# Designing a nanobody against ribosomal protein uL23

The target is the bacterial large ribosomal subunit protein uL23: MHVFQVLKRPIITEKSTLLQEQNKYVFEILPRANKTQVREAVERAFDVNVTNVNIVMNAGENRRLRNGRWLRTSATKKAIVTVASGQTIQLFEGA

The starting nanobody, numbered sequentially rather than by an antibody scheme: QVQLQESGGGLVQPGGSLRLSCAASGTISNYYILGWYRQAPGKERELVASISRYGNAEYAESVEGRFTISRDNVKNTLYLQMNSLKPEDTAMYYCRDYFSDSWGQGTQVTVSS

In silico complex, binder last:
């Protein structure tokens, strides 16, 4: 498994943006990813030191579409990654 | 939107070299991880190489030592230098921005005598 494949995408929300003030960054990760794999991927992708990784699972949900059909959303696995003091990850300017 | 445009493919003899380029444009991504994938006829698309914005690169075992991935962060351009090409390297080569999950349209590489 290639190191970077563990990270699916950064999660950018109002809540996750507030966490960045505490040097915490949220990523969607592969279902089988573990803390060690996430640490290595983040450190190599962003050239930072990771001090902590918390794994979070969100269950899928059923959504009603505008056309009246039902859609089952997938469960997601997320990691909240804490970066060493004095380092930052600039995920997006304007993203 | 991220837009990716590959170029540099072509027909080359075994043992030859090609250099692929991928121009990335768009306003939503910092292009932290870029990669090259390839798909040969009748096969699944496979990762060839990837590189972080800071130069940390990973390679598929089948191409290590022969291919070199690089990038220009000022131009947001991704490169793949392919040396010692073999017929089994024949494929459509695609550029990808990992975090936006964006793909180019591909450039064909054909290695044939």
């Amino acid at each position: 498994m290639h190191v970077f494949q563990v990270l699916k995408r950064p999660i950018i929300t109002e809540k996750s943006t507030l966490l960045q003030e505490q040097n915490k960054y949220v990523f969607e990760i592969l279902p089988r990813a573990n803390k060690t794999q996430v640490r290595e991927a983040v450190e190599r992708a962003f050239d930072v030191n990771v001090t902590n990784v918390n794994i979070v699972m969100n269950a899928g949900e059923n959504r009603r579409l505008r056309n009246g059909r039902w859609l089952r959303t997938s469960a997601t696995k997320k990691a909240i990654v804490t970066v060493a003091s004095g380092q930052t990850i600039q995920l997006f300017e304007g993203a | 939107q991220v837009q990716l445009q590959e170029s540099g493919g072509g027909l080359v003899q075994p043992g030859g070299s090609l250099r692929l380029s991928c121009a990335a444009s768009g306003t939503i991504s910092n292009y932290y991880i870029l990669g090259w994938y390839r798909q040969a006829p009748g096969k699944e698309r496979e990762l060839v190489a990837s590189i972080s914005r800071y130069g940390n690169a990973e390679y598929a075992e089948s191409v290590e030592g022969r291919f070199t991935i690089s990038r220009d962060n000022v131009k947001n351009t991704l490169y793949l230098q392919m040396n010692s090409l073999k017929p089994e390297d024949t494929a459509m080569y695609y550029c990808r921005d990992y975090f936006s999950d964006s793909w180019g349209q591909g450039t064909q590489v054909t290695v044939s005598s």

All structures and mutation effects here come from computation, and none was measured in an experiment.

## Round 1

Problem: What do I33Y in CDR1 and I51W in CDR2 do to the starting nanobody, the first parent?

Solution: Predicted binding is weaker, and the parent stays. Its Ile33 packs against the target's Phe4 and Ala45, while Ile51 only grazes Phe4. The variant has no reliable pose, so its contacts are unknown. Two bulky rings may be too much where isoleucines fit, but neither can be blamed individually.

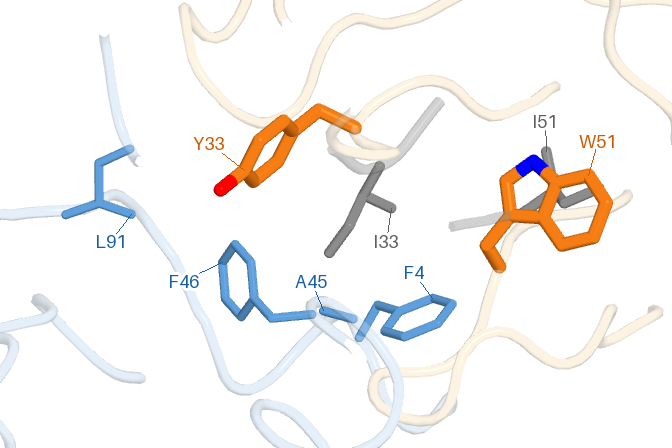
I33Y and I51W laid onto the parent's pose near target Phe4, Ala45, Phe46 and Leu91, with old side chains gray, new ones orange and target residues blue. In every panel, a dashed line is a polar contact in that particular model; the discussion ignores those that don't recur across predictions.

## Round 2

Problem: How does the design respond to Y31F in CDR1?

Solution: The mutation is predicted to be tolerated, scoring about level with the parent, and is not kept. Neither ring makes lasting contact with the target, which probably explains why the hydroxyl is dispensable. Elsewhere, the binder's Glu58 gains a hydrogen bond to the backbone of target Val3, with no evident benefit.

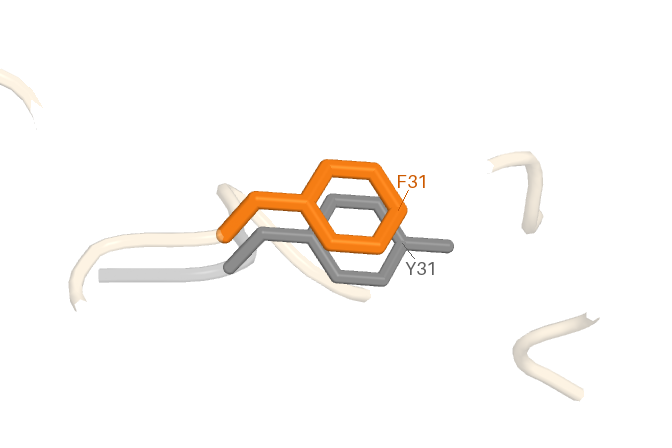
Y31F, with no target residue close enough to be drawn.

## Round 3

Problem: What follows from N30D and I33T in CDR1, with Y54P and N56S in CDR2?

Solution: Computed binding goes down, and the mutations are dropped. In the parent, Asn30 and Asn56 hydrogen-bond to the target backbone at Gln90 and Arg44, respectively. Ile33 rests on target Phe4 and Ala45, and Tyr54 on Phe46 and Asp47. The variant cannot be placed with confidence, perhaps because four contacting residues change at once, three of them to smaller side chains.

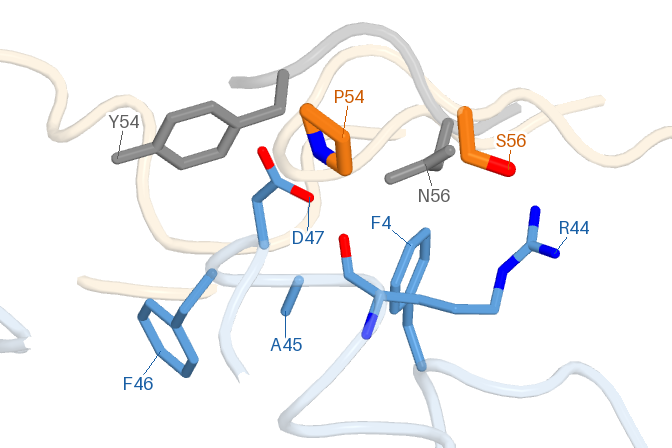
Y54P and N56S superimposed on the parent's pose beside target Arg44, Ala45, Phe46 and Asp47.

## Round 4

Problem: How does a variant with S29R in CDR1, R53D and N56K in CDR2, and Y98F in CDR3 compare?

Solution: It scores below the parent, which is retained. The parent's Ser29 just brushes target Phe92, Arg53 has no stable contact, and Tyr98 packs on Phe4. Asn56 hydrogen-bonds to and packs against target Arg44, so a lysine there could bring like charges together. That remains a guess, since the variant has no dependable pose.

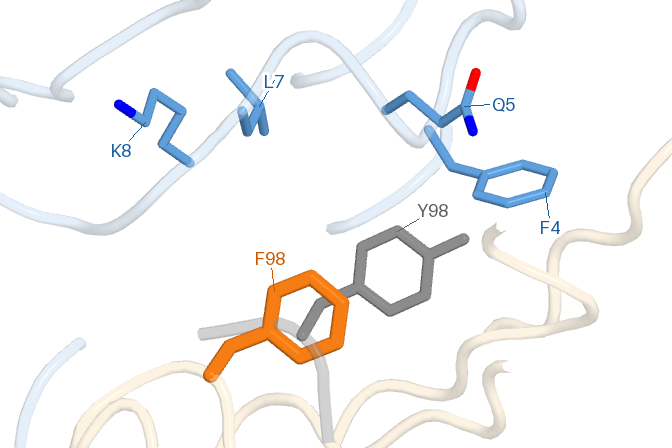
Y98F near target Phe4, Gln5, Leu7 and Lys8.

## Round 5

Problem: What is the effect of I28Y and S29F in CDR1, R53V in CDR2 and F99M in CDR3?

Solution: The modelled interaction gets weaker, so the parent stands. Its Ile28 and Ser29 touch the target's C-terminal tail only lightly, and Arg53 has no steady partner. Phe99, however, packs against target Leu7, Arg9, Pro10 and Phe46. A flexible methionine may fill that site less well than a ring, though no trustworthy pose emerges to confirm it.

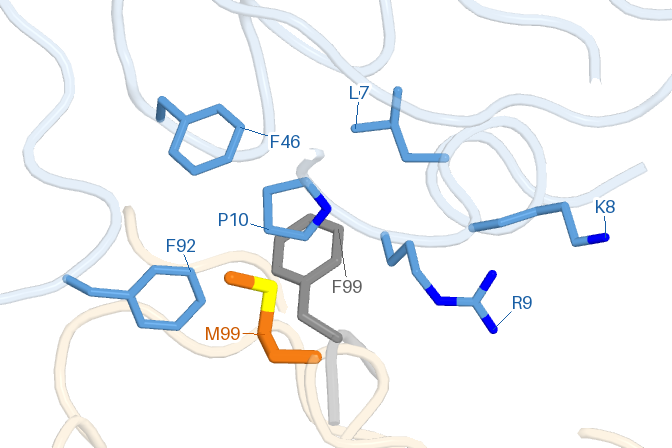
F99M overlaid on the parent's pose among target Leu7, Arg9, Pro10 and Phe46.

## Round 6

Problem: What happens with Y54K in CDR2 and Y98F in CDR3?

Solution: Predicted binding is stronger, and this variant becomes the parent. Lys54 packs on target Phe46 and Asp47 as the tyrosine did, and Phe98 keeps the contact with Phe4. The binder's framework residue Leu47 now reaches target Gln5, and the backbone of its Ala57 hydrogen-bonds to Arg44.

A positive charge plausibly suits the neighborhood of Asp47, although no salt bridge appears, and phenylalanine may suit the nonpolar Phe4. This round cannot separate the two effects.

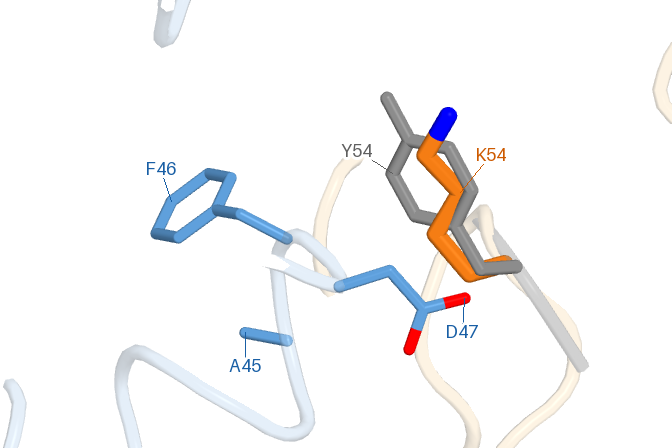
Y54K beside target Ala45, Phe46 and Asp47.

## Round 7

Problem: What does Y32W in CDR1 do?

Solution: Computed binding goes up, and Trp32 is carried forward. Tyr32 packs on target Phe46 and Gln90 and hydrogen-bonds to the Gln90 backbone. Tryptophan keeps all of this and also reaches Leu91. Nearby, the binder's Asn30 gains packing on target Phe92 and a hydrogen bond to the Glu93 backbone. The broader ring probably spans the hydrophobic surface between the target's helix and tail more fully.

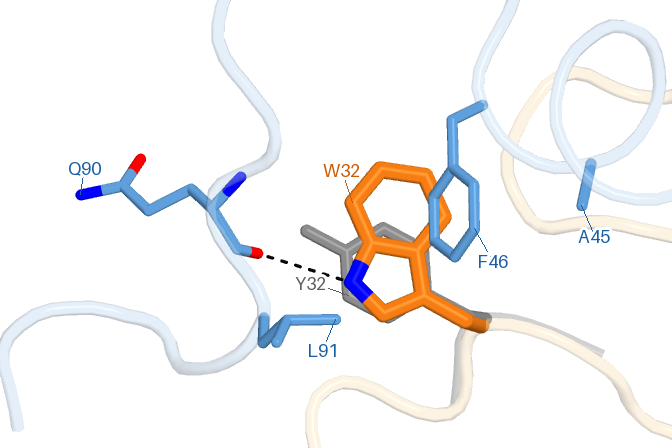
Y32W with target Ala45, Phe46, Gln90 and Leu91.

## Round 8

Problem: How does S29G in CDR1 affect the design?

Solution: It is predicted to be advantageous and joins the parent. The contacts do not explain why. Neither serine nor glycine steadily touches the target, and the binder even loses a hydrogen bond from its Ala60 backbone to target His2, along with Phe99's packing on Phe27. Glycine may let CDR1 adopt a more comfortable backbone shape.

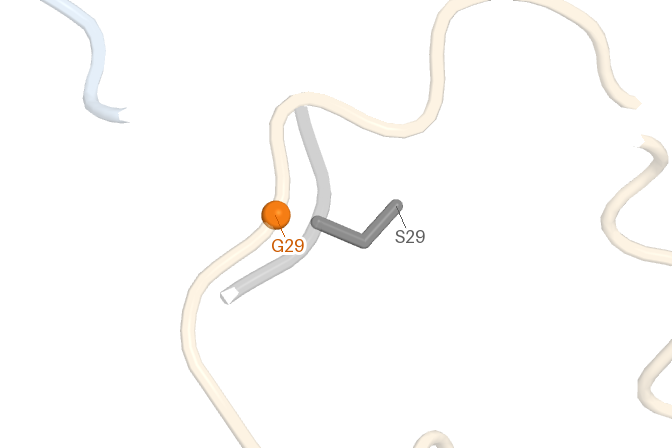
S29G, with no target residue near enough to show.

## Round 9

Problem: What comes of I28N, N30M and I33F in CDR1, together with N56G in CDR2?

Solution: The variant scores far below the parent and is discarded. The parent's Ile28 packs on target Glu93, and Ile33 on Phe4 and Ala45. Asn30 hydrogen-bonds to the target backbone at Gln90 and Glu93, while Asn56 bonds to the Arg44 backbone and to Asp47. Methionine and glycine lack polar side chains to make such bonds, which may be part of why no credible pose is found.

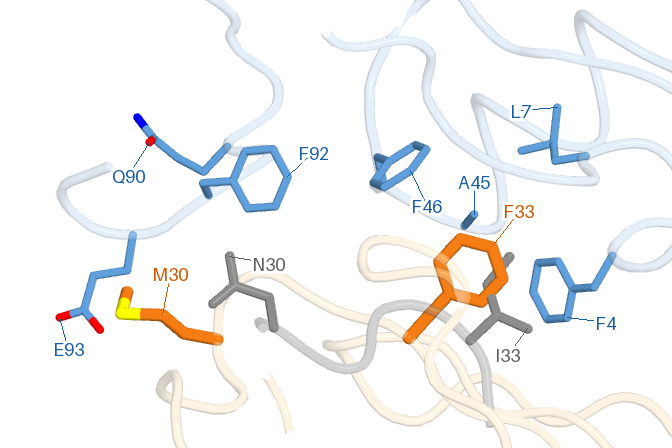
I33F and N30M near target Phe4, Ala45, Phe46, Gln90, Phe92 and Glu93.

## Round 10

Problem: How do N30R and I33P in CDR1, Y59F in CDR2 and F99L in CDR3 fare together?

Solution: Predicted binding is much weaker, leaving the parent unchanged. The set replaces Asn30 on the target's tail, Ile33 on Phe4 and Ala45, and Phe99 in its site by Pro10, as well as Tyr59, which scarcely meets His2. The variant's placement is uncertain. Proline could distort the backbone and leucine offers less surface than phenylalanine, but no single cause can be assigned.

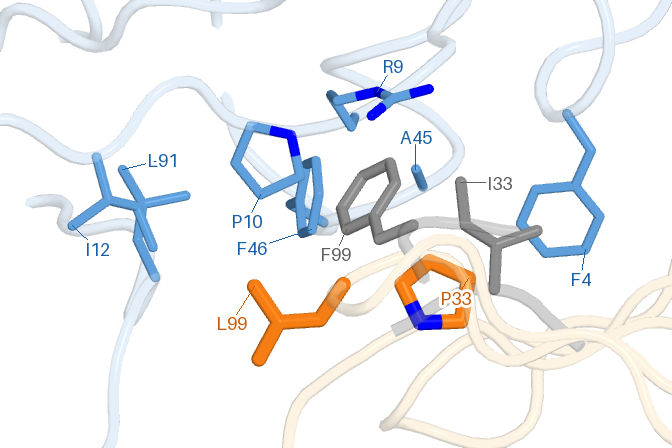
F99L and I33P near target Phe4, Arg9, Pro10, Ala45 and Phe46.

## Round 11

Problem: What happens when W32Y restores the original CDR1 residue?

Solution: Computed binding drops sharply, and tryptophan stays. In this parent, Trp32 packs on target Ala45, Phe46, Gln90 and Leu91 and hydrogen-bonds to the backbone of the last two. Tyrosine loses the Ala45 contact and the bond to Leu91, and the binder's Asn30 loses its bond to Gln90. As in round 7, the larger ring seems to support its neighbor as well as making its own contacts.

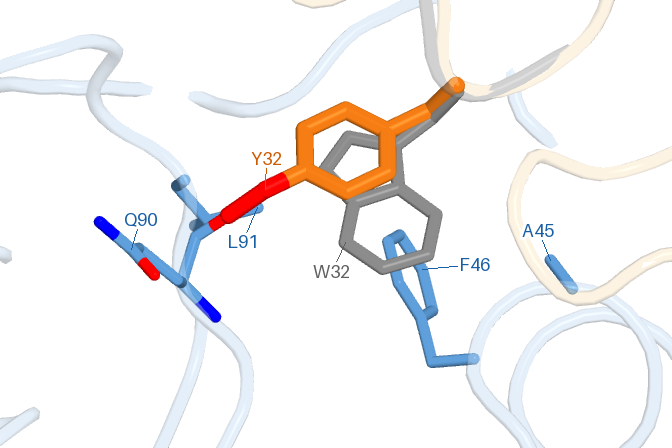
W32Y against target Ala45, Phe46, Gln90 and Leu91.

## Round 12

Problem: What results from N30V in CDR1, K54N and A57W in CDR2, and F99W in CDR3?

Solution: The set is predicted to be highly damaging and is not adopted. Val30 loses asparagine's hydrogen bonds and only skims the target's tail. Asn54 trades lysine's packing for hydrogen bonds to target Asp47 and the Ala45 backbone, while Trp57 keeps the backbone bond to Arg44. Trp99 gains target Phe27 and Leu91 but gives up Leu7.

The binder's Trp32 also loses its packing on Gln90, and Ile33 on Ala45. The new contacts apparently cannot offset the loosening of CDR1.

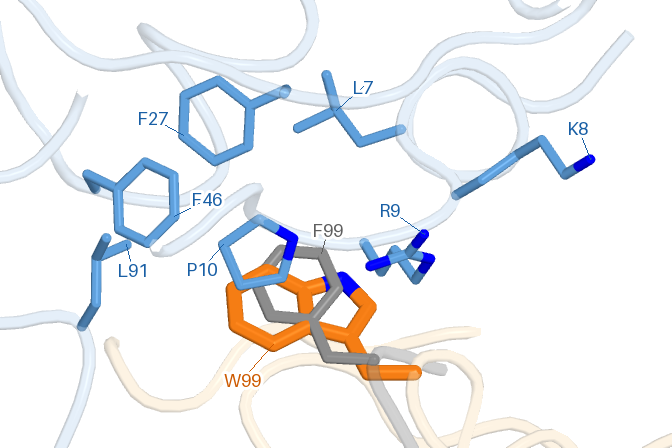
F99W among target Leu7, Arg9, Pro10, Phe27, Phe46 and Leu91.

## Round 13

Problem: What does S50P in CDR2 do?

Solution: The modelled interaction weakens, and the parent keeps serine. Ser50 hardly reaches target His2 and Phe4, whereas proline packs on both. The binder's Glu58 also gains packing on His2, but Phe98 loses contact with target Gln5. The contacts do not clearly account for the decline, and touching more of the target is evidently not enough.

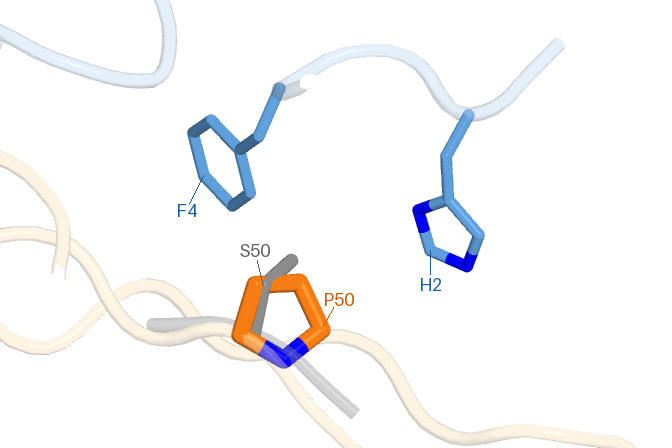
S50P next to target His2 and Phe4.

## Round 14

Problem: What is the combined effect of N30R and Y31F in CDR1 with S50P and E58D in CDR2?

Solution: The variant scores above the parent, and all four mutations are carried forward. Arg30 keeps the hydrogen bond to the target's Gln90 backbone, packs along Gln90 through Glu93, and replaces asparagine's backbone bond to Glu93 with a salt bridge. Phe31 stays clear of the target, and Pro50 packs on His2 and Phe4. Asp58 retains the salt bridge to target Arg44 and exchanges packing on Val3 and Phe4 for packing and a hydrogen bond with His2. The binder's Asn56 stops packing on Arg44.

Since Y31F alone is neutral and S50P alone is unfavorable, the gain may come from Arg30, Asp58 or the way the mutations fit together.

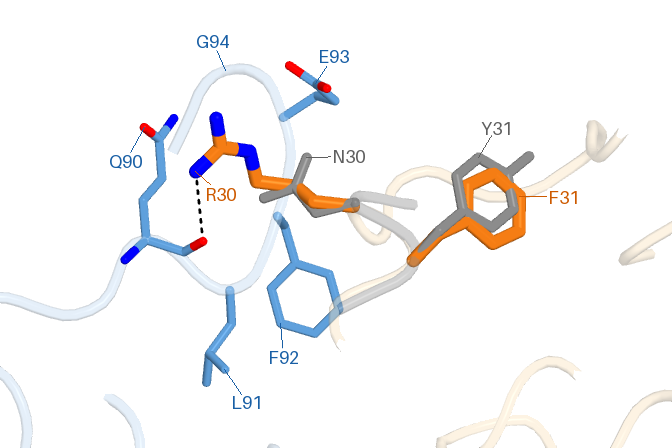
N30R and Y31F near target Gln90, Leu91, Phe92 and Glu93.

## Round 15

Problem: How does the design respond to W32L in CDR1?

Solution: Predicted binding is far weaker, so Trp32 remains. Leucine still packs on target Phe46 and Leu91 but loses both the packing and the backbone hydrogen bond at Gln90. The backbone bond between the binder's Ile28 and target Glu93 also disappears. Taken with the tyrosine results, this suggests that the site needs both a broad ring and a hydrogen-bond donor.

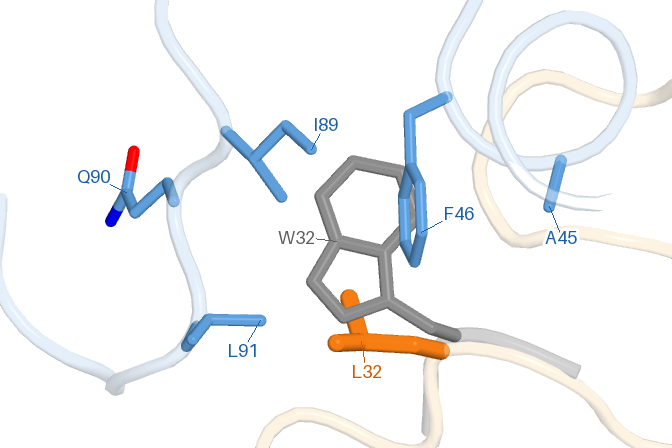
W32L beside target Ala45, Phe46, Gln90 and Leu91.

## Round 16

Problem: What do G29F and R30S in CDR1 do alongside S52N and N56F in CDR2?

Solution: Computed binding falls steeply, and none is kept. Phe29 packs on target Pro10 and Phe92, where glycine only brushes the tail. Ser30 bonds to the target backbone at Leu91 and Glu93 but lacks arginine's packing and salt bridge. Asn52 keeps serine's packing and adds hydrogen bonds to the Arg44 and Ala45 backbone. Phe56 swaps asparagine's hydrogen bond for packing on Phe4 and Arg44.

The binder's Lys54 gains a salt bridge to target Asp47 but leaves Phe46, while Phe98 loses Gln5 and Phe99 loses Arg9. The losses seem to outweigh the gains, though each mutation's share is unknown.

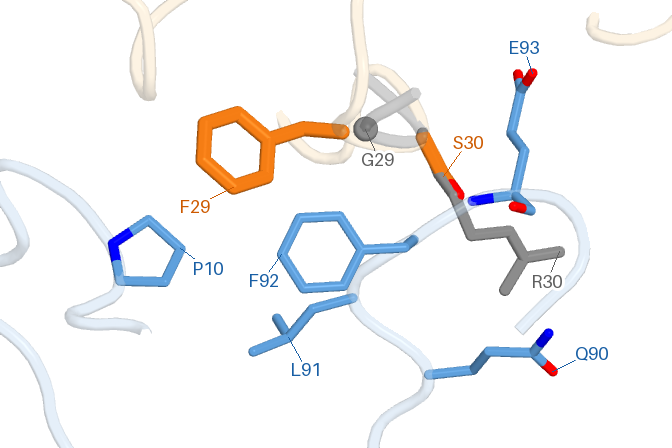
R30S and G29F near target Pro10, Leu91, Phe92 and Glu93.

## Round 17

Problem: What does R30S in CDR1 do by itself?

Solution: It is predicted to be damaging, and arginine is retained. Serine makes one hydrogen bond to the target's Leu91 backbone, in place of arginine's bond to Gln90, packing along the tail and salt bridge to Glu93. The binder's Ile28 also loses its contacts with target Phe92 and Glu93. Arginine's length and charge probably help hold the tail against CDR1.

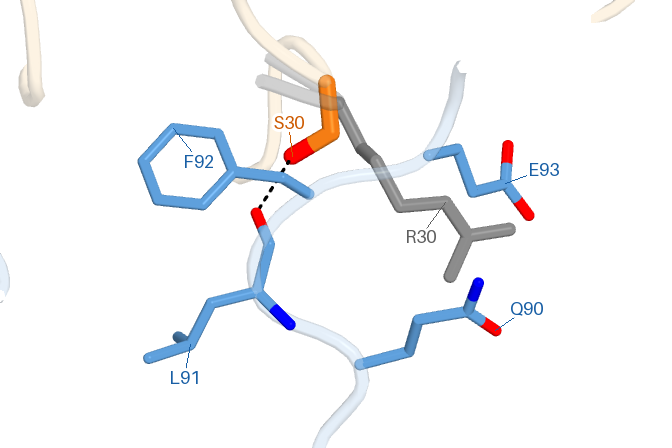
R30S alongside target Gln90, Leu91, Phe92 and Glu93.

## Round 18

Problem: What happens when K54Y restores the original CDR2 residue?

Solution: The variant scores below the parent, which keeps Lys54. Both side chains pack on target Phe46 and Asp47. With tyrosine, the binder's Arg30 and Trp32 stop packing on target Gln90, Trp32's hydrogen bond moves from Gln90 to Leu91, and Ser52 gains one to the Arg44 backbone. Lysine may complement Asp47's charge or leave CDR1 better seated. The result suggests that Y54K contributes to the gain in round 6.

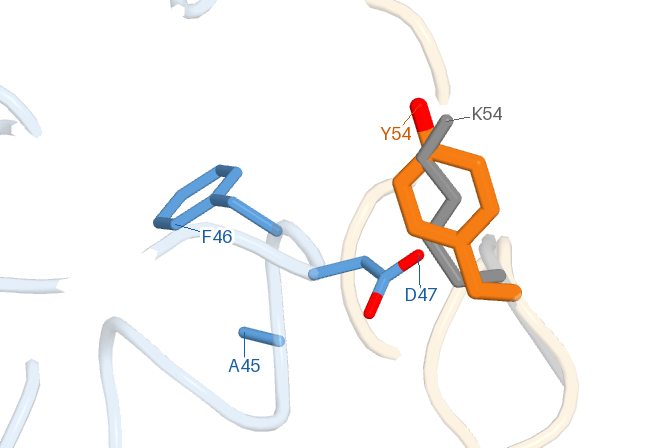
K54Y near target Ala45, Phe46 and Asp47.

## The resulting design

The best design is the round 14 variant, carrying S29G, N30R, Y31F, Y32W, S50P, Y54K, E58D and Y98F. It scores far above the starting nanobody, and its interface is modelled with confidence.

Its sequence is: QVQLQESGGGLVQPGGSLRLSCAASGTIGRFWILGWYRQAPGKERELVAPISRKGNADYAESVEGRFTISRDNVKNTLYLQMNSLKPEDTAMYYCRDFFSDSWGQGTQVTVSS

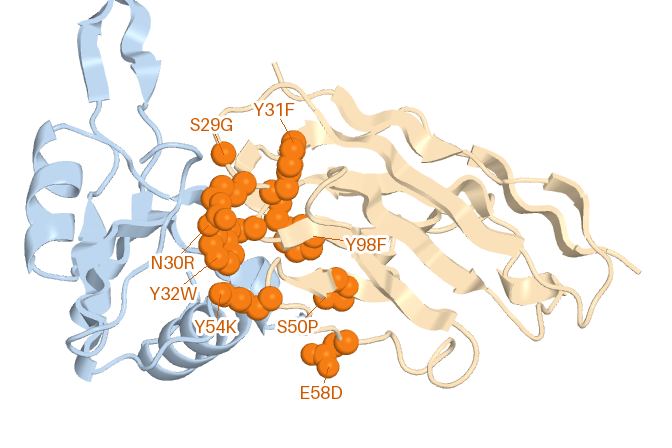
The final complex, with the target pale blue, the binder pale orange and side chains that differ from the start as orange spheres.

## What does uL23 want from a binder?

The predictions favor a CDR1 that holds the target's tail, from Gln90 to Glu93. The clearest preference is tryptophan at binder position 32, which spans target Phe46 and Leu91 and hydrogen-bonds to the Gln90 backbone. Position 30 favors a long, positive arginine that lies along the tail and pairs with Glu93. Glycine is preferred to serine at 29, while 31 accepts tyrosine or phenylalanine.

Around the target's helices, the favored design covers Phe4 with Ile33, Pro50, Ser52 and Phe98, and sets Phe99 against Leu7, Arg9, Pro10 and Phe46. Polar residues line the edge: Lys54 beside target Asp47, Asn56 bonded to the Arg44 backbone, and Asp58 linking Arg44 and His2. Of these three, only Lys54 is tested individually.

The predictions argue against shrinking Trp32 or Arg30, restoring Tyr54, or adding Pro50 on its own. Every variant that replaces Ile33, Asn56 or Phe99 also scores lower, though always with other mutations present, so these residues are worth keeping without being shown to be essential. Extra contacts are best avoided when they come at the cost of the hold on the target's tail.